The starting design was an 89-residue minibinder that lay against a DUF2007 domain-containing protein from Terriglobia, touching it mainly through its first and third helices and the loop leading into the third.

The target sequence: MKQAPAYFEGKEAVLVYIAKKLKDALRLEEIFTAAGLDYGVEADEYRGGVIFRSVRAGAFFYVLPENVEPACEIMRVNNYKPYLGEAPTV

The starting binder: VNSMFKYIREIILEALGRSPRYREEYETVRRFFAENEEVIAGPPSPPPPELEDVDFDEVLLDPALALKYFRIARAAILRARAERARAAQ

Predicted starting complex, target first:
């Protein structure tokens, strides 16, 4: 189910996908919701690569750590490639 | 929650807010979205076809494109608002 930011309060939120196009974000929301997965999503910016000179934007999909494997399996079955970057940490 | 309008609002405002040249447009767009928050937060509706191919990076870097998509989103929001008013009669 799509969850508000308060769902993640005091918990680790793991980034599992960055949608670059609106239709991909909307489709992944439908897929995760239909699968019963609890997730958060927001539009945000990040800087990619080792030497950052560009700003990237997308819809960022987050799950709790226990849901990372289920989320990745759901994504692979639906031809979405899970995000391979570093999880947000201190 | 209508995620399409939330995504579109966020990226359009970011693109316009990054350009001092578009300050007046930014404020106009921000005000429109604030005035229609109930529609944006309301029941989901299908995205207009013109918005299906929105690329977040392209919009972020192109304020003129952001304004083009704003006009499409505005029309969709106003249609949704009118439909709600009729349903409430």
């Amino acid at each position: 189910m799509k969850q508000a930011p308060a769902y993640f309060e005091g918990k680790e939120a793991v980034l599992v996908y960055i949608a670059k196009k609106l239709k991909d974000a909307l489709r992944l929301e439908e897929i995760f919701t239909a699968a019963g997965l609890d997730y958060g999503v927001e539009a945000d910016e990040y800087r990619g690569g080792v030497i950052f000179r560009s700003v990237r934007a997308g819809a960022f999909f987050y799950v709790l750590p226990e849901n990372v494997e289920p989320a990745c399996e759901i994504m692979r079955v639906n031809n979405y490639k899970p995000y391979l970057g570093e999880a947000p940490t201190v | 929650v209508n995620s399409m309008f939330k995504y579109i609002r966020e990226i359009i405002l970011e693109a316009l807010g990054r350009s001092p040249r578009y300050r007046e447009e930014y404020e106009t767009v921000r005000r429109f979205f604030a005035e229609n928050e109930e529609v944006i937060a309301g029941p989901p509706s299908p995205p207009p076809p013109e918005l299906e191919d929105v690329d977040f990076d392209e919009v972020l870097l192109d304020p003129a494109l952001a304004l083009k998509y704003f006009r499409i989103a505005r029309a969709a929001i106003l249609r949704a608002r009118a439909e709600r008013a009729r349903a409430a009669q």

Nothing was measured at the bench; every structure and outcome here was computed.

Two aromatic residues sat at the centre of the interface. The binder's Y7, on helix 1, lay between a target helix (L22, A25, L26, E29) and the neighbouring strands (V41, A59), hydrogen bonding to E29. The binder's F56, on helix 3, nestled between target residues 19–22 and 57–59, with a backbone hydrogen bond to target K20. Each round mutated the best design so far, the parent.

Round 1 was E14R+L51W+F56D+L60K, and what it did, basically, was sharply reduce predicted binding. No reliable pose emerged, so the new contacts could not be read. I suspect F56D, which put a small, charged side chain where a ring had covered target A19, L22 and A59, but the four mutations were not separated here. The starting design remained the parent.

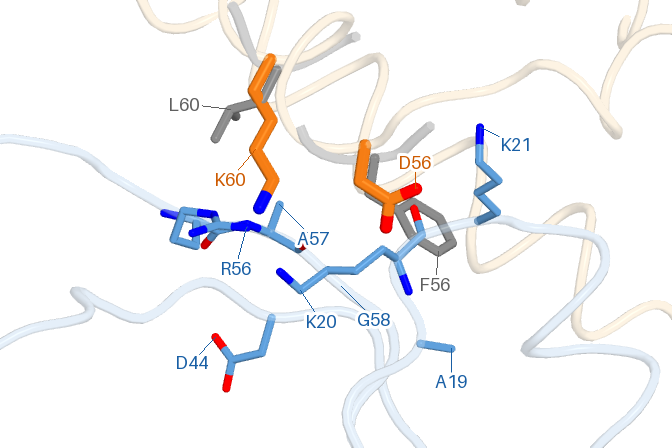
F56D and L60K laid onto the earlier pose near target A19, K20, K21 and A57, with old side chains gray, new ones orange and target residues blue. Throughout, dashed lines are the polar contacts of just the one model drawn; the text counts only contacts that most of the models share.

Round 2 tried F56I+L60F, and my reading of the prediction was that it weakened binding. Both positions stayed hydrophobic, yet the binder could not be placed with confidence and was dropped. Isoleucine may have covered the F56 site poorly, or phenylalanine may have been too bulky where the binder's L60 had rested on target V55 and A57.

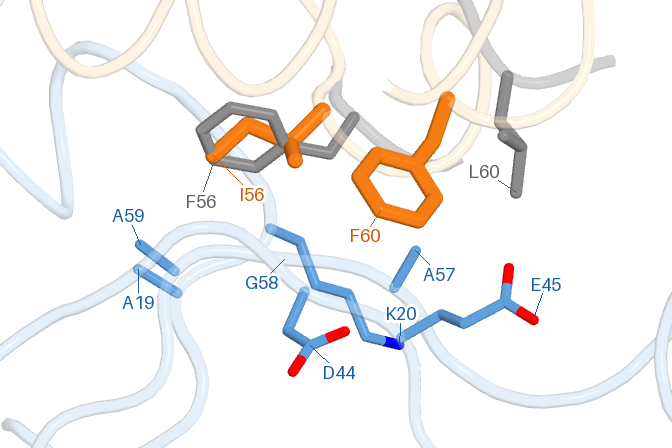
F56I and L60F with target A19, K20, E45 and A57 through A59.

Round 3, E14R alone: predicted binding improved over the parent. The binder's E14, on helix 1, had pressed against target E45, one negative charge beside another. Arginine instead formed salt bridges with both D44 and E45 on that target strand. Turning repulsion into attraction probably explained the gain, even though the binder's I8 slipped off target L22. This became the parent.

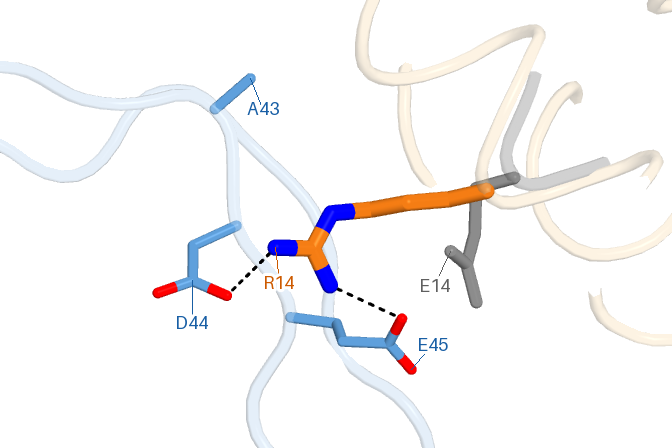
E14R beside target A43, D44 and E45.

With E10R+R18V+L51K in place in round 4, the target was predicted to be engaged less well than by the parent. The new R10 kept contact with target A43 and added a hydrogen bond to its backbone. However, V18 gave up a salt bridge to target E45, and K51 brought a positive charge near target K23, which lost its bridge to the binder's D53. The binder's M4 and P47 also came away from target L22 and L26, respectively. These losses may have outweighed the gains, and nothing was kept.

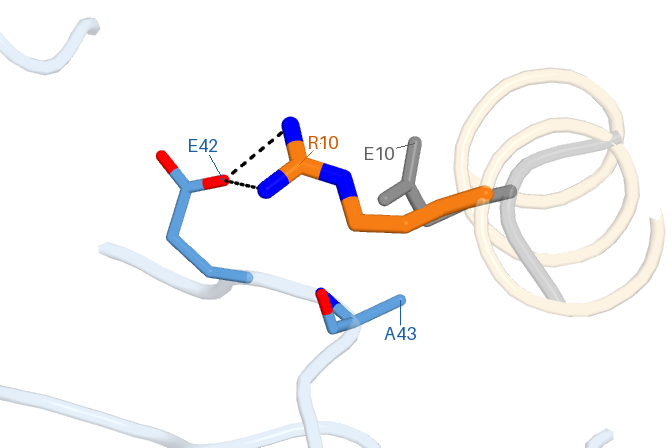
E10R beside target E42 and A43.

Round 5 tested F56V by itself, and its effect was a steep fall in predicted binding. The ring had spanned target A19 through L22 and reached A57 and G58; with valine there was no dependable pose. Hydrophobicity alone was apparently not enough, and I took the site to need a broad, flat side chain against its small residues and backbone. F56 stayed.

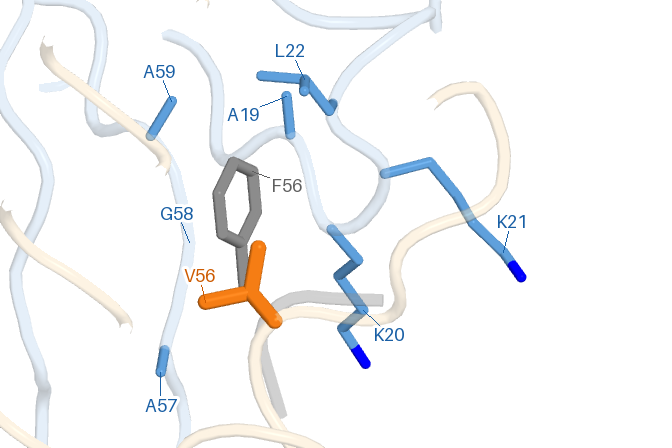
F56V among target A19 through L22 and A57 through A59.

Round 6 combined I11L+R14K+D53A+F56N, which I would expect, from the calculation, to bind far more weakly. The parent's R14 had paired with target D44 and E45, and its D53 with target K23, while I11 only grazed target A57. The variant had no trustworthy placement and was discarded. Given round 5, trading the F56 ring for a small amide could have been enough by itself.

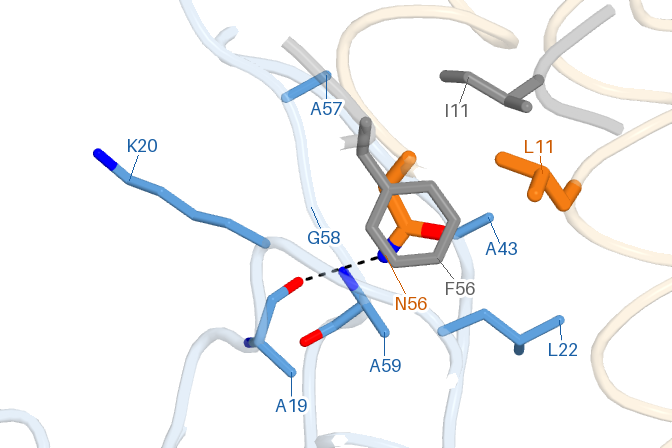
F56N and I11L with target A19, K20, L22, A43 and A57.

Round 7, Y7K+R18F: modelled binding deteriorated badly against the parent, and no convincing complex formed. Lysine was presumably a poor substitute for a ring lying on target L22, L26 and V41, even with the acidic E29 nearby. R18F also removed a charged partner for target E45, so the blame could not be assigned. Neither was kept.

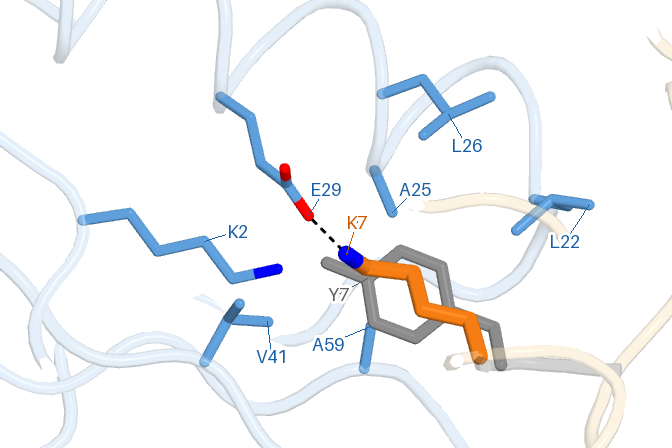
Y7K with target L22, A25, L26, E29, V41 and A59.

With L61N in round 8, the target was engaged about as well as by the parent, according to the prediction. This helix 3 leucine had only brushed target V55, and asparagine made no lasting contact, so there seemed little to lose. The binder's R18 traded its bridge to target E45 for contact with V55, and its I8 returned to target L22. The parent stood.

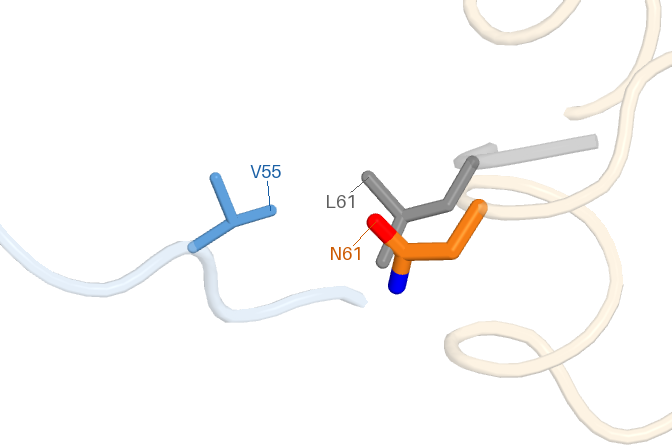
L61N near target V55.

Round 9 brought in S3H+Y7W+I11V+P47F, and what that did was cut predicted binding severely. The binder's S3 had hydrogen bonded to target K2 and E29, Y7 also to E29, and P47 had leaned on target L26. Three larger side chains may have crowded that target helix, and tryptophan lacks tyrosine's hydroxyl, but the pose was too uncertain to check either idea. The set was dropped.

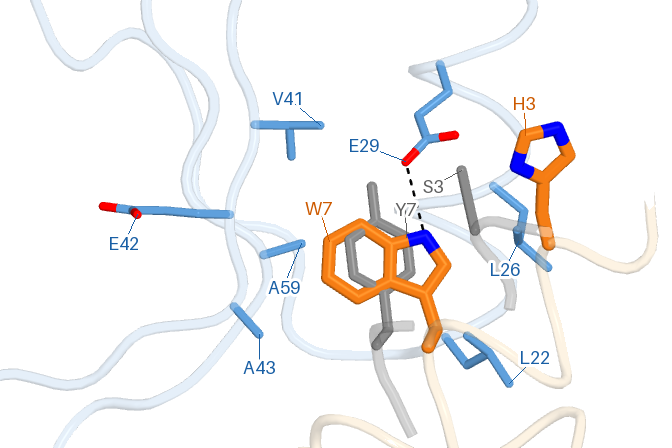
Y7W and S3H with target L22, L26, E29 and V41.

For round 10, I11V+R18M+L51V+E52K, the prediction pointed to much weaker binding, leaving the parent in place. The binder's M18 merely skimmed target E45 and V55, where arginine had made a salt bridge to E45, and its K52 sat near the like-charged target K23. The two valines replaced residues that had hardly touched the target. Poorer charge matching was plausible, but the contacts did not explain so large a drop.

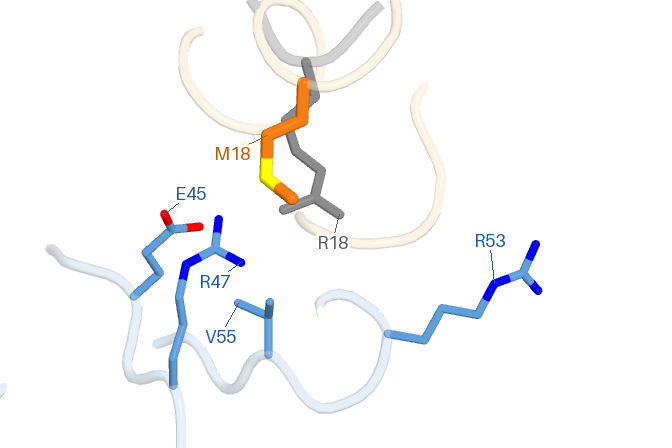
R18M with target E45, R47, R53 and V55.

Round 11, V1Q: computed binding held roughly steady against the parent. Neither valine nor glutamine at the binder's N-terminus made a persistent contact with the target, as one might expect at a mobile chain end. The mutation was not carried forward.

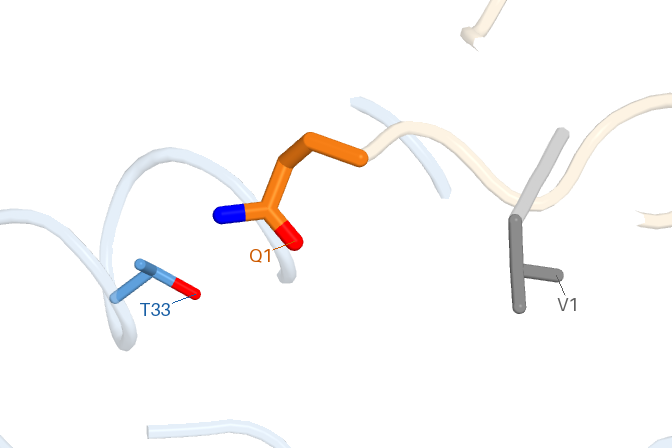
V1Q near target T33, with the old binder laid onto the new pose.

With Y7N+L51M+L60R+L61G in round 12, the modelled hold on the target was worse than the parent's. The binder's M51 now rested on target L22, its R60 bridged to target E45 in place of R18, and G61 gave up only a glancing contact. But N7 touched just target A43, abandoning tyrosine's whole hydrophobic patch and the hydrogen bond to E29. The additions probably could not repay that loss, and the parent was retained.

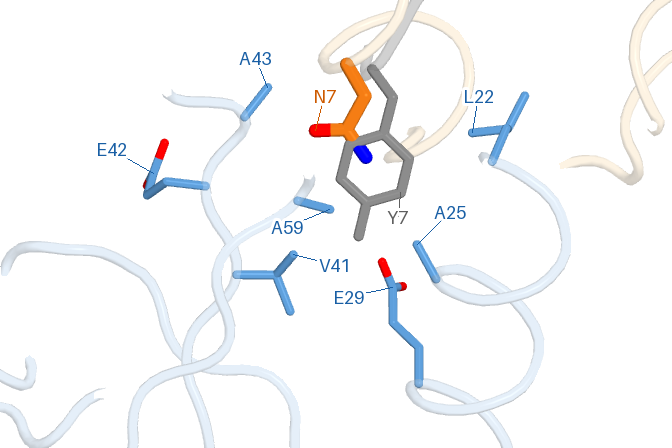
Y7N with target L22, A25, E29, V41 and A43.

Round 13 was D55K+D57S, and what it did was boost predicted binding. In the binder's loop, K55 lay against target K21, which aspartate had scarcely reached. On helix 3, S57 preserved the hydrogen bond to the backbone of target A57 but surrendered a salt bridge to target K20 and contact with R56. The bridge from the binder's D53 to target K23 went too, while its I8 regained target L22. Those bridges seemed dispensable, though the contacts gave no clear reason for the gain. Both mutations entered the parent.

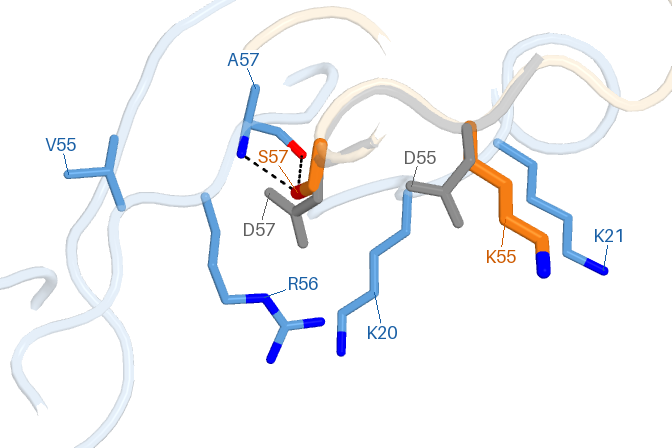
D57S and D55K with target K20, K21, R56 and A57.

Round 14 tried I8L+K55D+L61N, and I read the result as stronger predicted binding. Position 55 returned to aspartate and loosened its contact with target K21, so lysine there was evidently not essential. The binder's L8 lost steady contact with target L22, its I11 settled on target A43, and N61 now hydrogen bonded to the backbone of target V55. That bond may have helped, but L61N alone had been neutral in an earlier parent, so the credit stayed with the combination, which was carried forward.

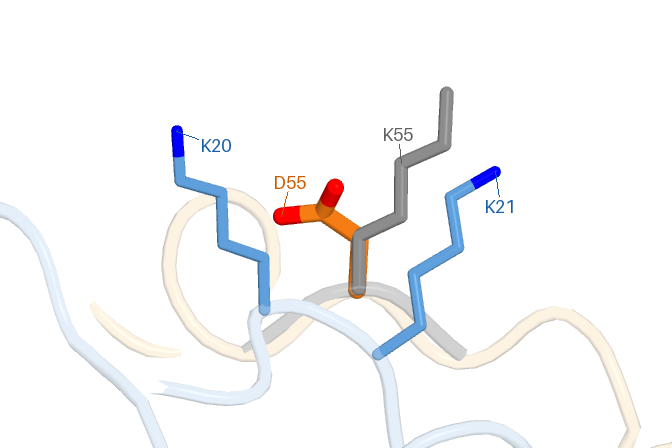
K55D beside target K20 and K21.

Round 15, K6Y+Y7L+E52L+F56V: predicted binding fell far below the parent's. The binder's L7 reached only target L22 and A59, and V56 only target K20 and G58, although its backbone hydrogen bond survived. Y6 lost lysine's salt bridge to target E42, and the binder's R14 lost its bridge to target E45. New contacts between the binder's L52 and target K23 did not rescue the variant, which was set aside. The shrunken footprints at 7 and 56 suggested again why rings suited those sites.

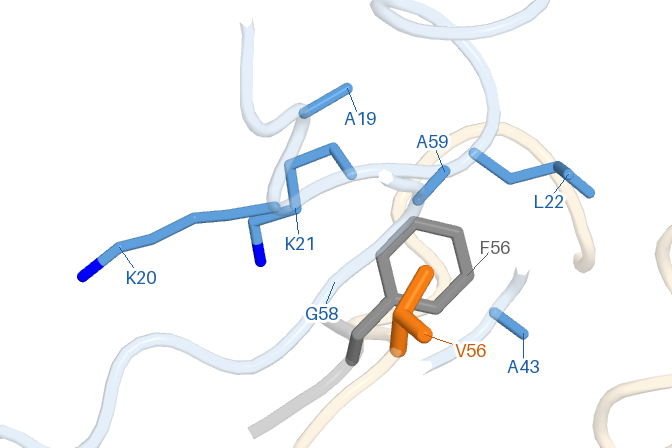
F56V with target A19, K20, K21, L22, G58 and A59.

With K6L+E37A+S45P+P47L in round 16, the target was predicted to be engaged better than by the parent, and all four were kept. In the binder's loop, proline 47 had touched only target L26, whereas leucine spread across L22, K23 and L26. K6L removed a repulsion with target K2, along with the bridge to E42, and the binder's first three residues gained contacts with target K2, L26 and E29. The binder's A37 and P45 stayed clear of the target. Fuller coverage of the target helix was a likely explanation, though no mutation was isolated.

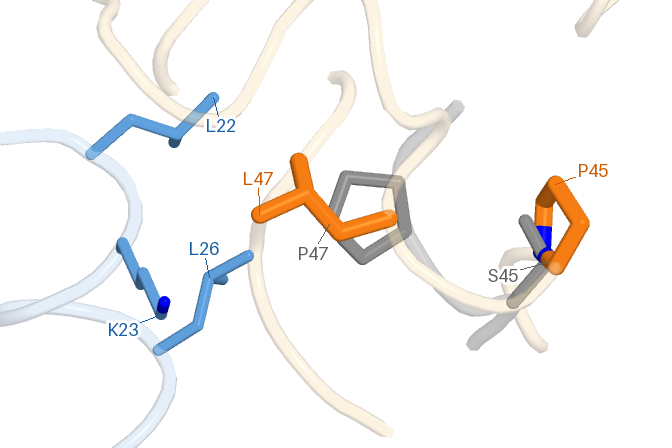
P47L and S45P with target L22, K23 and L26.

That variant was the best overall, with a confidently modelled interface and far better predicted binding than the start, from which it differed by K6L+I8L+E14R+E37A+S45P+P47L+D57S+L61N.

Its sequence: VNSMFLYLREIILRALGRSPRYREEYETVRRFFAENAEVIAGPPPPLPPELEDVDFSEVLNDPALALKYFRIARAAILRARAERARAAQ

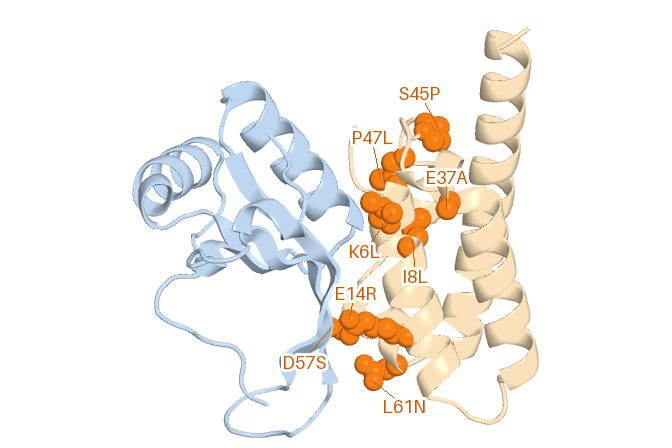
The whole final complex, with the target pale blue, the binder pale orange and side chains that differ from the start as orange spheres.

Above all, the predictions favored two aromatic anchors on the binder: tyrosine at 7, covering the patch around target L22, L26 and V41 while bonding to E29, and phenylalanine at 56, between target residues 19–22 and 57–59. They also favored arginine over glutamate at binder position 14, facing target D44 and E45, the one gain traced to a single mutation. Around that core, the best design put hydrophobic M4, L8, L47 and V54 on the target's L22 and L26 surface, L60 on target V55 and A57, and small polar residues at 57 and 61 within hydrogen bonding reach of the target backbone. The things to avoid were an acid opposite target E45 and any replacement of either anchor, since every variant carrying one fared worse, though only F56V was tested alone. Variants that replaced the binder's R18, L51 or L60 also lost ground, always alongside other mutations, which made a weaker case for keeping them.